The target is the copper chaperone CopZ from Ferrimicrobium.

Target sequence: MMQFSVPTVSCHHCQLAIQGEVSKLPGVQSVDVDLETKTVKVEGDDLGVDELLAAIDEAGYDAKLIN

Starting minibinder: SLRKLRAVLKEAKPVRRYFLALYYFLKLEGPRSPAYAREIYEDLMADLDRAIAESTDPEAVEILREMRDEVARAFEAGDYAALIRLGDELFGPP

Predicted complex (target, then binder):
């Protein structure tokens, strides 16, 4: 599991964009967007940090890896 | 062109976010929740109008107006296939 801070996420529409772009990556099994903590949690196999950051950026958001 | 639209949307991040939200919603659930689709669409249209009003680049303004007109035409006609096609062209594989 990988987690990302996405400080600009603020609305439930944001979930659809992020989930859609991240789900395109191979190995992604689930994507959870938490609007209260402004975090994106990605579960899956063989996940790449750079690919996940690029997908979130493609959705229009800046992200930072949390640990 | 689509290349120019992609470049404009890199700068108009709220427009990009809301269009992607509408695009994925229509692909997955569109006909089942038309009220929610309209909610996203209205937010997208508001951000398109804002981006047009704030832009100082006449080429970007023309590109955003063309996007706004096509999105409005397709959504109000119920032509969800056209909206999905546009999203595939902007964000799908080349």
């Amino acid at each position: 599991m990988m987690q990302f801070s996405v400080p600009t996420v603020s609305c439930h529409h944001c979930q659809l964009a992020i989930q859609g772009e991240v789900s395109k990556l191979p190995g992604v099994q689930s994507v959870d967007v938490d609007l209260e903590t402004k975090t994106v949690k990605v579960e899956g196999d063989d996940l790449g940090v750079d690919e996940l950051l690029a997908a979130i950026d493609e959705a229009g958001y800046d992200a930072k890896l949390i640990n | 062109s689509l290349r120019k639209l992609r470049a404009v949307l890199k700068e108009a991040k709220p427009v990009r976010r809301y269009f992607l939200a509408l695009y994925y919603f229509l692909k997955l659930e569109g006909p089942r929740s038309p009220a929610y689709a309209r909610e996203i669409y209205e937010d997208l249209m508001a951000d398109l109008d804002r981006a047009i009003a704030e832009s100082t680049d006449p080429e970007a303004v023309e590109i955003l107006r063309e996007m706004r007109d096509e999105v409005a035409r397709a959504f109000e006609a119920g032509d969800y296939a056209a909206l999905i096609r546009l999203g595939d062209e902007l964000f799908g594989p080349p």

Every structure and outcome here is a computed prediction, not a laboratory measurement.

## K13R+R17Q

Binder K13 forms a salt bridge with target D62, while binder R17 hydrogen-bonds to the backbone of target G60 and rests against G60 and Y61. Would K13R+R17Q be expected to raise or lower binding?

Neither; it would likely stay about the same, and the starting design stands. Q17 keeps the old contacts. R13 bridges to target D57 as well as D62, bonds to the G60 backbone and packs against G60 and Y61, yet these additions bring no clear gain.

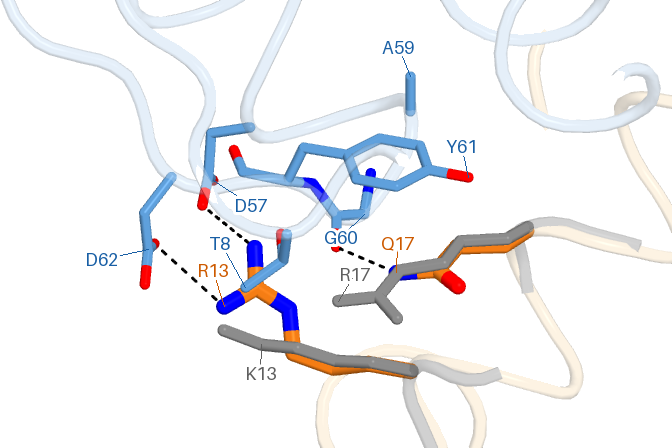
K13R and R17Q near target D57, G60, Y61 and D62, with old side chains gray, new ones orange and target residues blue. Here and below, any dashes link polar atoms that lie close in one sampled model; some don't hold up in repeat predictions, and the text doesn't count them.

## L20F+Y24F

Binder L20 packs against target A17, E21 and A59, and binder Y24 both touches and hydrogen-bonds to target G20 and E21. Is L20F+Y24F predicted to improve on the starting design?

No, it is a large step backward, with no reliable binding pose. Phenylalanine may be too bulky at 20, and at 24 it lacks tyrosine's hydrogen-bonding hydroxyl.

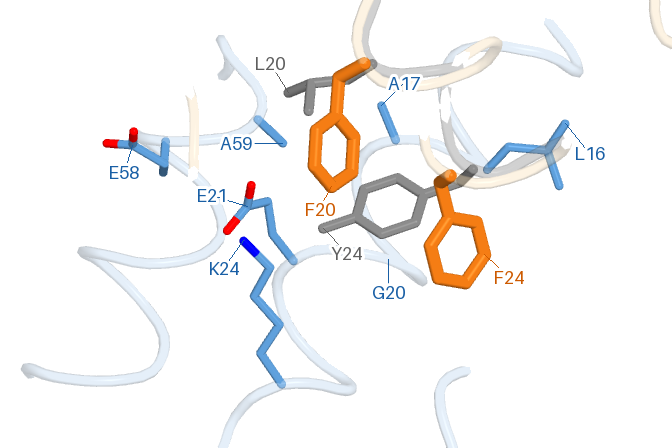
L20F and Y24F near target A17, G20, E21 and A59.

## R17Q+L20K+Y24L

Binder R17 meets target G60 and Y61, while binder L20 and Y24 flank target E21. Does R17Q+L20K+Y24L improve predicted affinity?

No, it drops sharply, and the binder cannot be placed with confidence. Since Q17 was tolerated earlier, suspicion falls on the charge entering a largely nonpolar contact at 20 and the loss of tyrosine at 24.

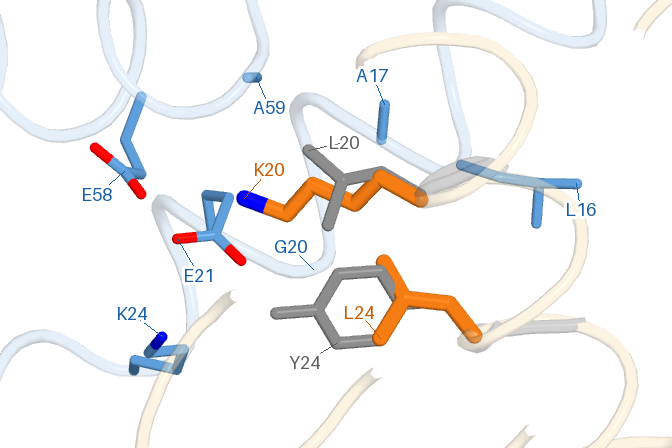
L20K and Y24L laid onto the earlier design's pose, near target A17, G20, E21 and A59.

## R17Q+L28R

Binder R17 bonds to the target's G60 backbone, whereas binder L28 has no steady target contact. Is R17Q+L28R beneficial, detrimental or neutral for predicted binding?

Beneficial, and it becomes the best design so far. Q17 preserves arginine's contacts, so that bond apparently needs no charge. R28 only grazes target L16, leaving the gain unexplained by the contacts.

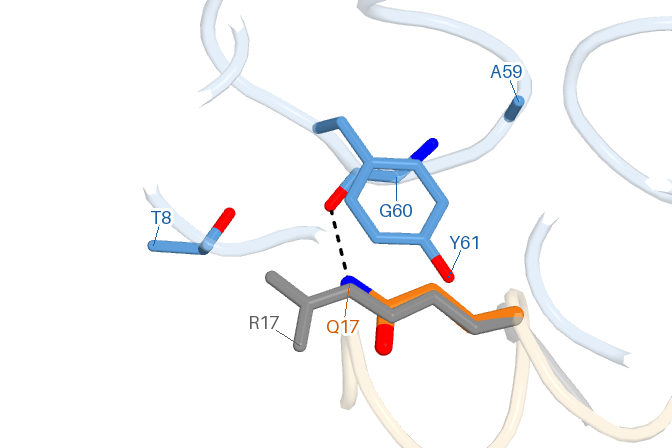
R17Q near target A59, G60 and Y61.

## A21M+Y24R+R28Y

Binder A21 sits against target H13, binder Y24 holds target G20 and E21, and binder R28 brushes target L16. Would you keep A21M+Y24R+R28Y, cut it or be indifferent?

Cut it; predicted binding is far worse, and no convincing complex forms. Methionine may overfill alanine's space, and flexible arginine may be a poor substitute for a flat ring, though the effects cannot be separated.

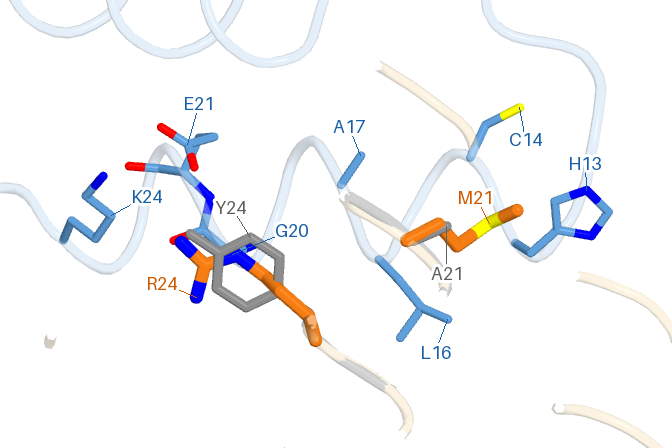
A21M and Y24R laid onto the earlier design's pose, near target H13, L16, G20 and E21.

## Q17R+L20K+Y24L

Binder Q17 lies against target G60 and Y61, binder L20 against the target's helical face, and binder Y24 against target G20 and E21. Would Q17R+L20K+Y24L be expected to raise or lower binding?

Lower it greatly, most likely, with no dependable pose. L20K+Y24L has now fared badly with either glutamine or arginine at 17, which points to that pair.

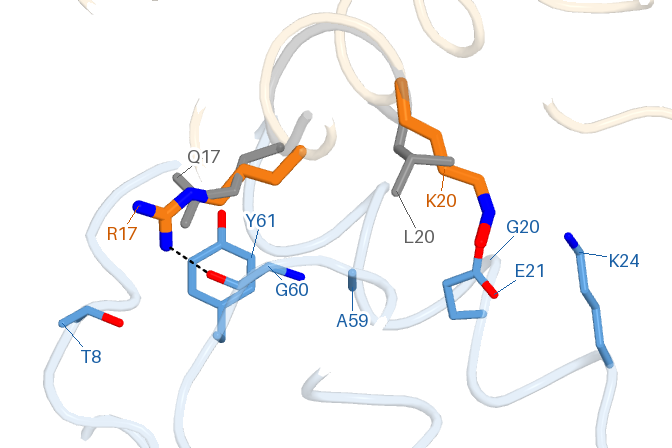
Q17R and L20K near target E21, A59, G60 and Y61.

## R16E+Q17M

Binder R16 hydrogen-bonds to the backbone of target D57 and E58, and binder Q17 to that of target G60. Is R16E+Q17M predicted to beat the best design so far?

No, it falls far behind, and its placement is uncertain. Neither new side chain can donate those bonds, and the target's acidic patch probably repels glutamate.

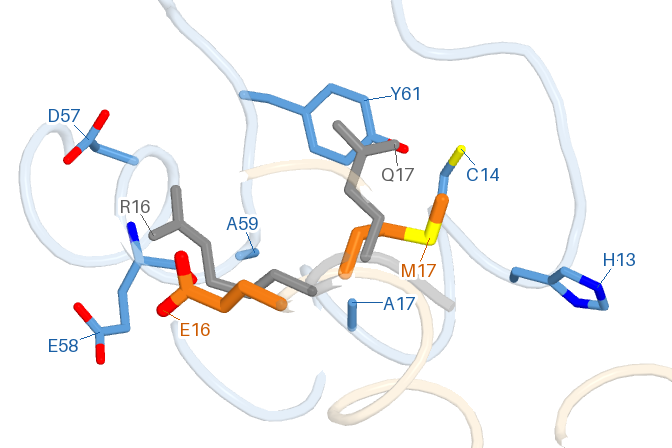
R16E and Q17M near target D57, E58, A59 and Y61.

## K13R+D43N+G92N

Binder K13 pairs with target D62, binder D43 touches and hydrogen-bonds to target H13, and binder G92, in a loop, has no steady partner. Does K13R+D43N+G92N improve predicted affinity?

Yes, and all three replacements are carried forward. R13 again spans target D57, G60, Y61 and D62, N92 hydrogen-bonds to target K24, and N43 only skims target H13. Binder E39 gains a bond to that histidine, binder A21 loses touch with it, and binder Y18 shifts to target C14. The added polar contacts may help, but no single replacement can be credited.

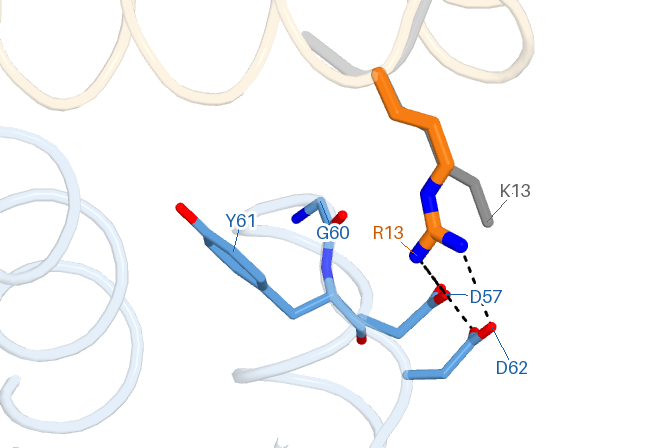
K13R near target D57, G60, Y61 and D62.

## Q17Y+Y36E

Binder Q17 contacts target G60 and Y61, while binder Y36, on the neighboring helix, packs against target H12 and H13. Is Q17Y+Y36E beneficial, detrimental or neutral for predicted binding?

Strongly detrimental, with no trustworthy pose. Glutamate removes the ring that covered the histidines, and tyrosine may fit poorly against the target's G60 loop.

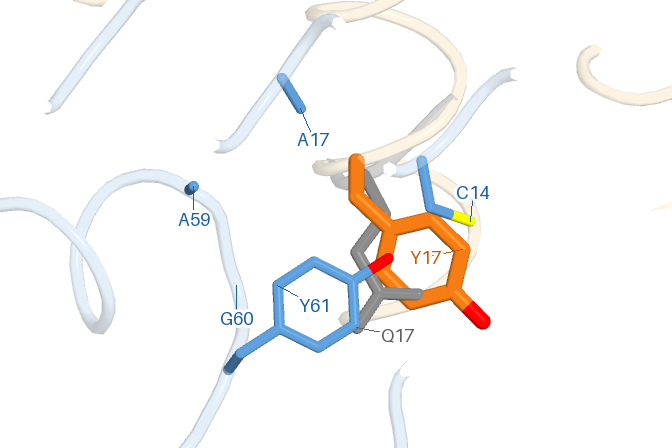
Q17Y near target A17, A59, G60 and Y61.

## Y18T+F25L

Binder Y18 rests on target C11 and C14, and binder F25 on target L16. Would you keep Y18T+F25L, cut it or be indifferent?

Keep it; predicted binding improves, making this the best design so far. T18 hardly reaches target H13, and L25 still meets target L16. Binder A21 now packs against both, and binder Y24 also reaches L16, although binder Y36 loses target H12 and binder E39 loses its bond to H13. Smaller side chains may let the helix settle more snugly.

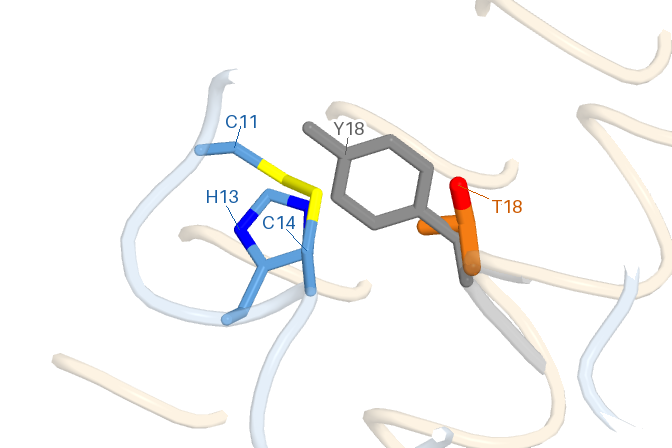
Y18T near target C11, H13 and C14.

## R13H+Y36F+F91M

Binder R13 grips target D57, G60, Y61 and D62. Binder Y36 packs on target H13 and L16 and bonds to the H13 backbone, while the backbone of binder F91 bonds to target K24. Would R13H+Y36F+F91M be expected to raise or lower binding?

Lower it, most likely. The new histidine just brushes target G60, F36 packs against target H12, H13 and L16, and M91 leans on target E58. The salt bridges and hydrogen bonds at these positions are gone, and packing apparently does not make up for them.

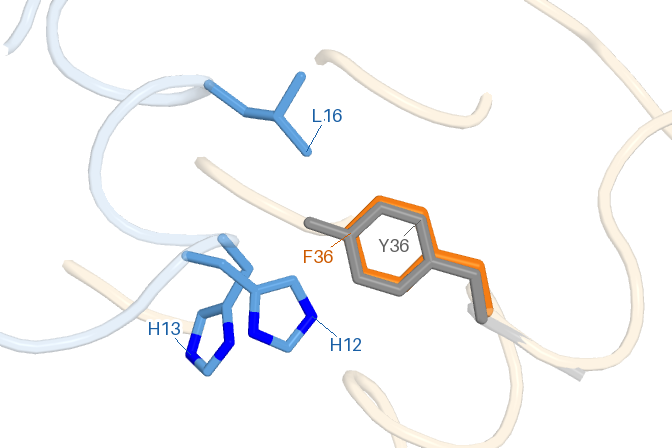
Y36F near target H12, H13 and L16.

## P14L+E62A

Neither P14 nor E62 of the binder has a steady target contact. Is P14L+E62A predicted to be an improvement?

No, it is roughly equal and is not adopted. Binder R13 stops packing on target Y61, but the new residues stay off the interface, which probably explains how little changes.

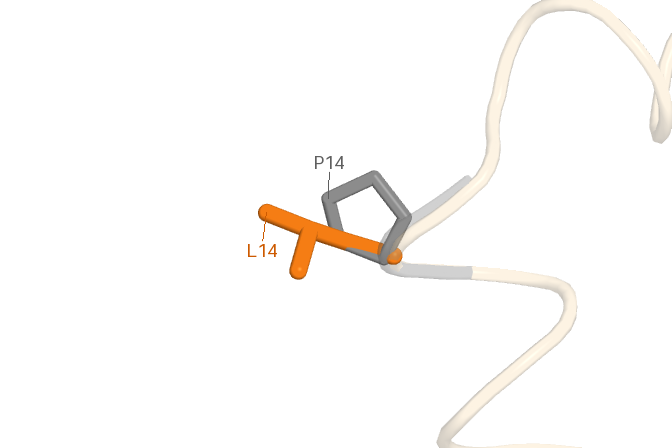
P14L, with no target residue close enough to draw.

## L20R+A21V+Y24H

On the binder, L20 packs against target A17 and A59, A21 against target H13 and L16, and Y24 against target L16, G20 and E21, with a hydrogen bond to E21. Does L20R+A21V+Y24H improve predicted affinity?

No, it drops steeply, leaving no credible pose. Charge at 20, branching at 21 and a shorter ring at 24 could each disturb this close fit.

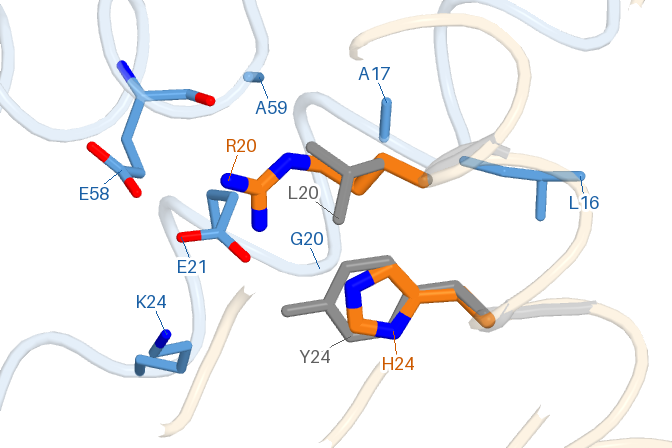
L20R and Y24H laid onto the earlier design's pose, near target A17, G20, E21 and A59.

## L2A+I63L+E89R

Binder L2, I63 and E89 all lack steady target contacts. Is L2A+I63L+E89R beneficial, detrimental or neutral for predicted binding?

Neutral, so the best design so far stands. The new residues do not engage the target either, and binder N43 merely slips away from target H13.

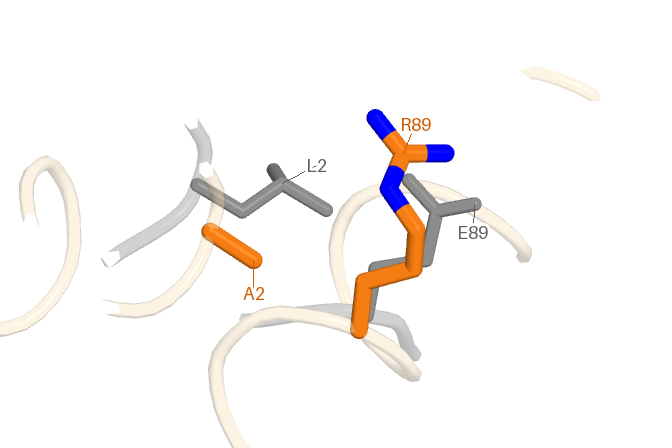
L2A and E89R, with no target residue close enough to draw.

## A21L+N92A

Binder A21 nestles against target H13 and L16, and binder N92 hydrogen-bonds to target K24. Would you keep A21L+N92A, cut it or be indifferent?

Cut it; predicted binding worsens greatly, and the pose becomes unreliable. Alanine cannot make the bond at 92, but earlier designs held their pose with glycine there, so crowding at 21 seems the likelier cause.

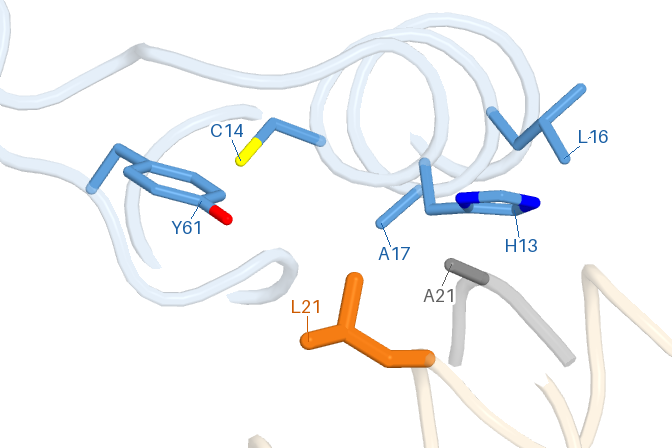
A21L near target H13, C14, L16 and A17.

## A21I+R28V+Y36I

Binder A21 and Y36 both pack against target H13 and L16, with Y36 bonding to the H13 backbone, while binder R28 grazes L16. Would A21I+R28V+Y36I be expected to raise or lower binding?

Lower it by a wide margin, most likely. I21 meets target H13 and C14, I36 retains only packing on H13, and V28 still just grazes L16. Binder Y24 gains target A17, but binder R13 loses target Y61 and binder N43 loses H13. Extra bulk at 21 may shift the binder, compounding the loss of tyrosine at 36.

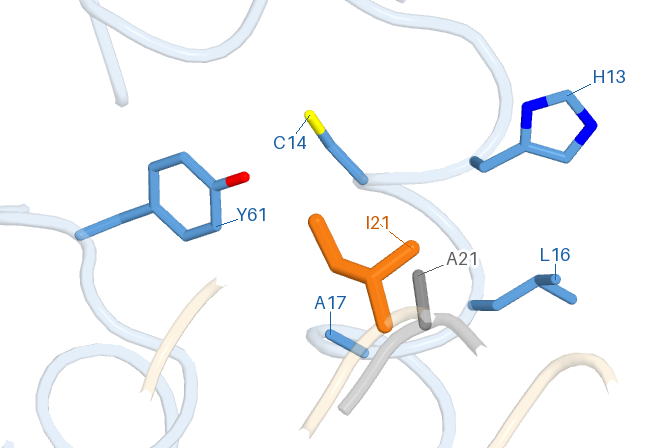
A21I near target H13, C14, L16 and A17.

## Q17R+Y24R

Binder Q17 bonds to the target's G60 backbone, and binder Y24 lies across target L16, G20 and E21. Is Q17R+Y24R predicted to improve on the best design so far?

No, it is a major step backward, without a convincing pose. Arginine served at 17 in the starting design, so Y24R is the stronger suspect. A possible charge pair with target E21 seems unable to replace the ring's fit.

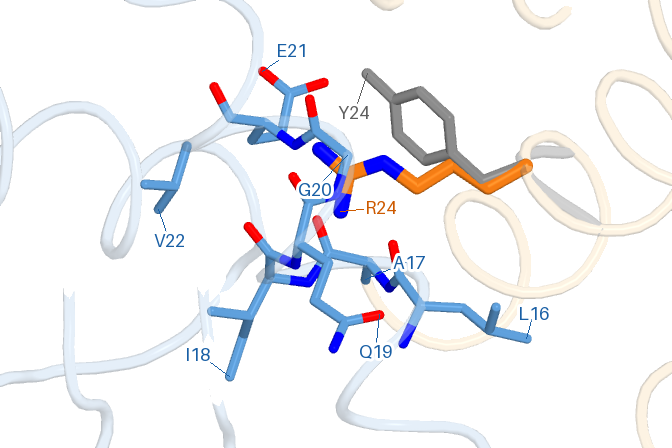
Y24R laid onto the earlier design's pose, near target L16, G20 and E21.

## I63L+A74L+E89R

None of binder I63, A74 and E89 touches the target steadily. Does I63L+A74L+E89R improve predicted affinity?

Yes, and this becomes the best design so far. The contacts do not show why: the new residues stay off the target, and binder F91 loses its backbone bond to target K24. I63L+E89R was neutral alongside L2A, so A74L or the retained L2 may matter, perhaps by steadying the fold.

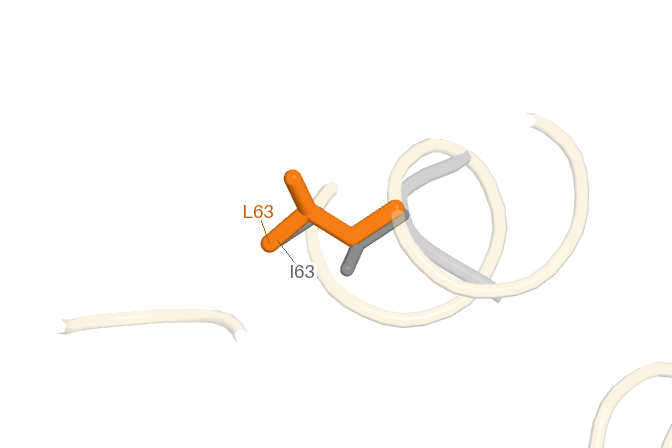
I63L, with no target residue close enough to draw.

## R13A+Y24V

Binder R13 forms salt bridges with target D57 and D62, while binder Y24 covers target L16, G20 and E21. Is R13A+Y24V beneficial, detrimental or neutral for predicted binding?

Severely detrimental, and no pose can be trusted. Both new side chains are short and nonpolar, so they probably give up polar bonds and packing together.

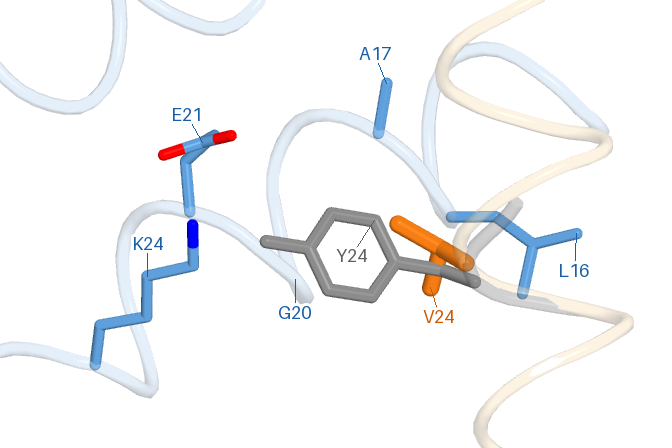
Y24V near target L16, G20, E21 and K24.

## What the predictions favor

The best design overall carries K13R+R17Q+Y18T+F25L+L28R+D43N+I63L+A74L+E89R+G92N. It has a confidently modelled interface and is predicted to bind far better than the start.

Final sequence: SLRKLRAVLKEARPVRQTFLALYYLLKREGPRSPAYAREIYENLMADLDRAIAESTDPEAVELLREMRDEVARLFEAGDYAALIRLGDRLFNPP

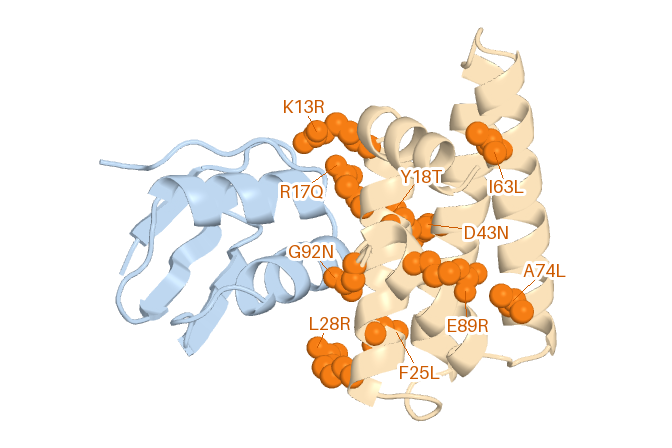
The whole final complex, with the target pale blue, the binder pale orange and side chains that differ from the start as orange spheres.

At the target's acidic patch, the predictions favor positive side chains: binder R13 pairs with target D57 and D62, and binder K10 and R16 with target E58. Binder position 17 suits a hydrogen-bond donor, glutamine or arginine, for the target's G60 backbone.

Against the target's helical face, they favor a close, largely nonpolar fit. The binder places leucine at 20 against target A17 and A59, a small alanine at 21 against target H13 and L16, and tyrosine at 24 across target L16 and G20, with a hydrogen bond to target E21. Binder L25, Y36, I40 and N43 extend the packing around target H13 and L16, while binder Y36 bonds to target H12 and binder N92 to target K24. The smaller pair of threonine at 18 and leucine at 25 is preferred to the original aromatic residues.

The changes to avoid in the binder are shortening R13, making 16 acidic, putting charge or a ring at 20, enlarging A21, and replacing the tyrosine at 24 or 36. Each appears only in combination with other replacements, so the case is strongest at 20, 21 and 24, where varied substitutions repeatedly accompany large predicted losses.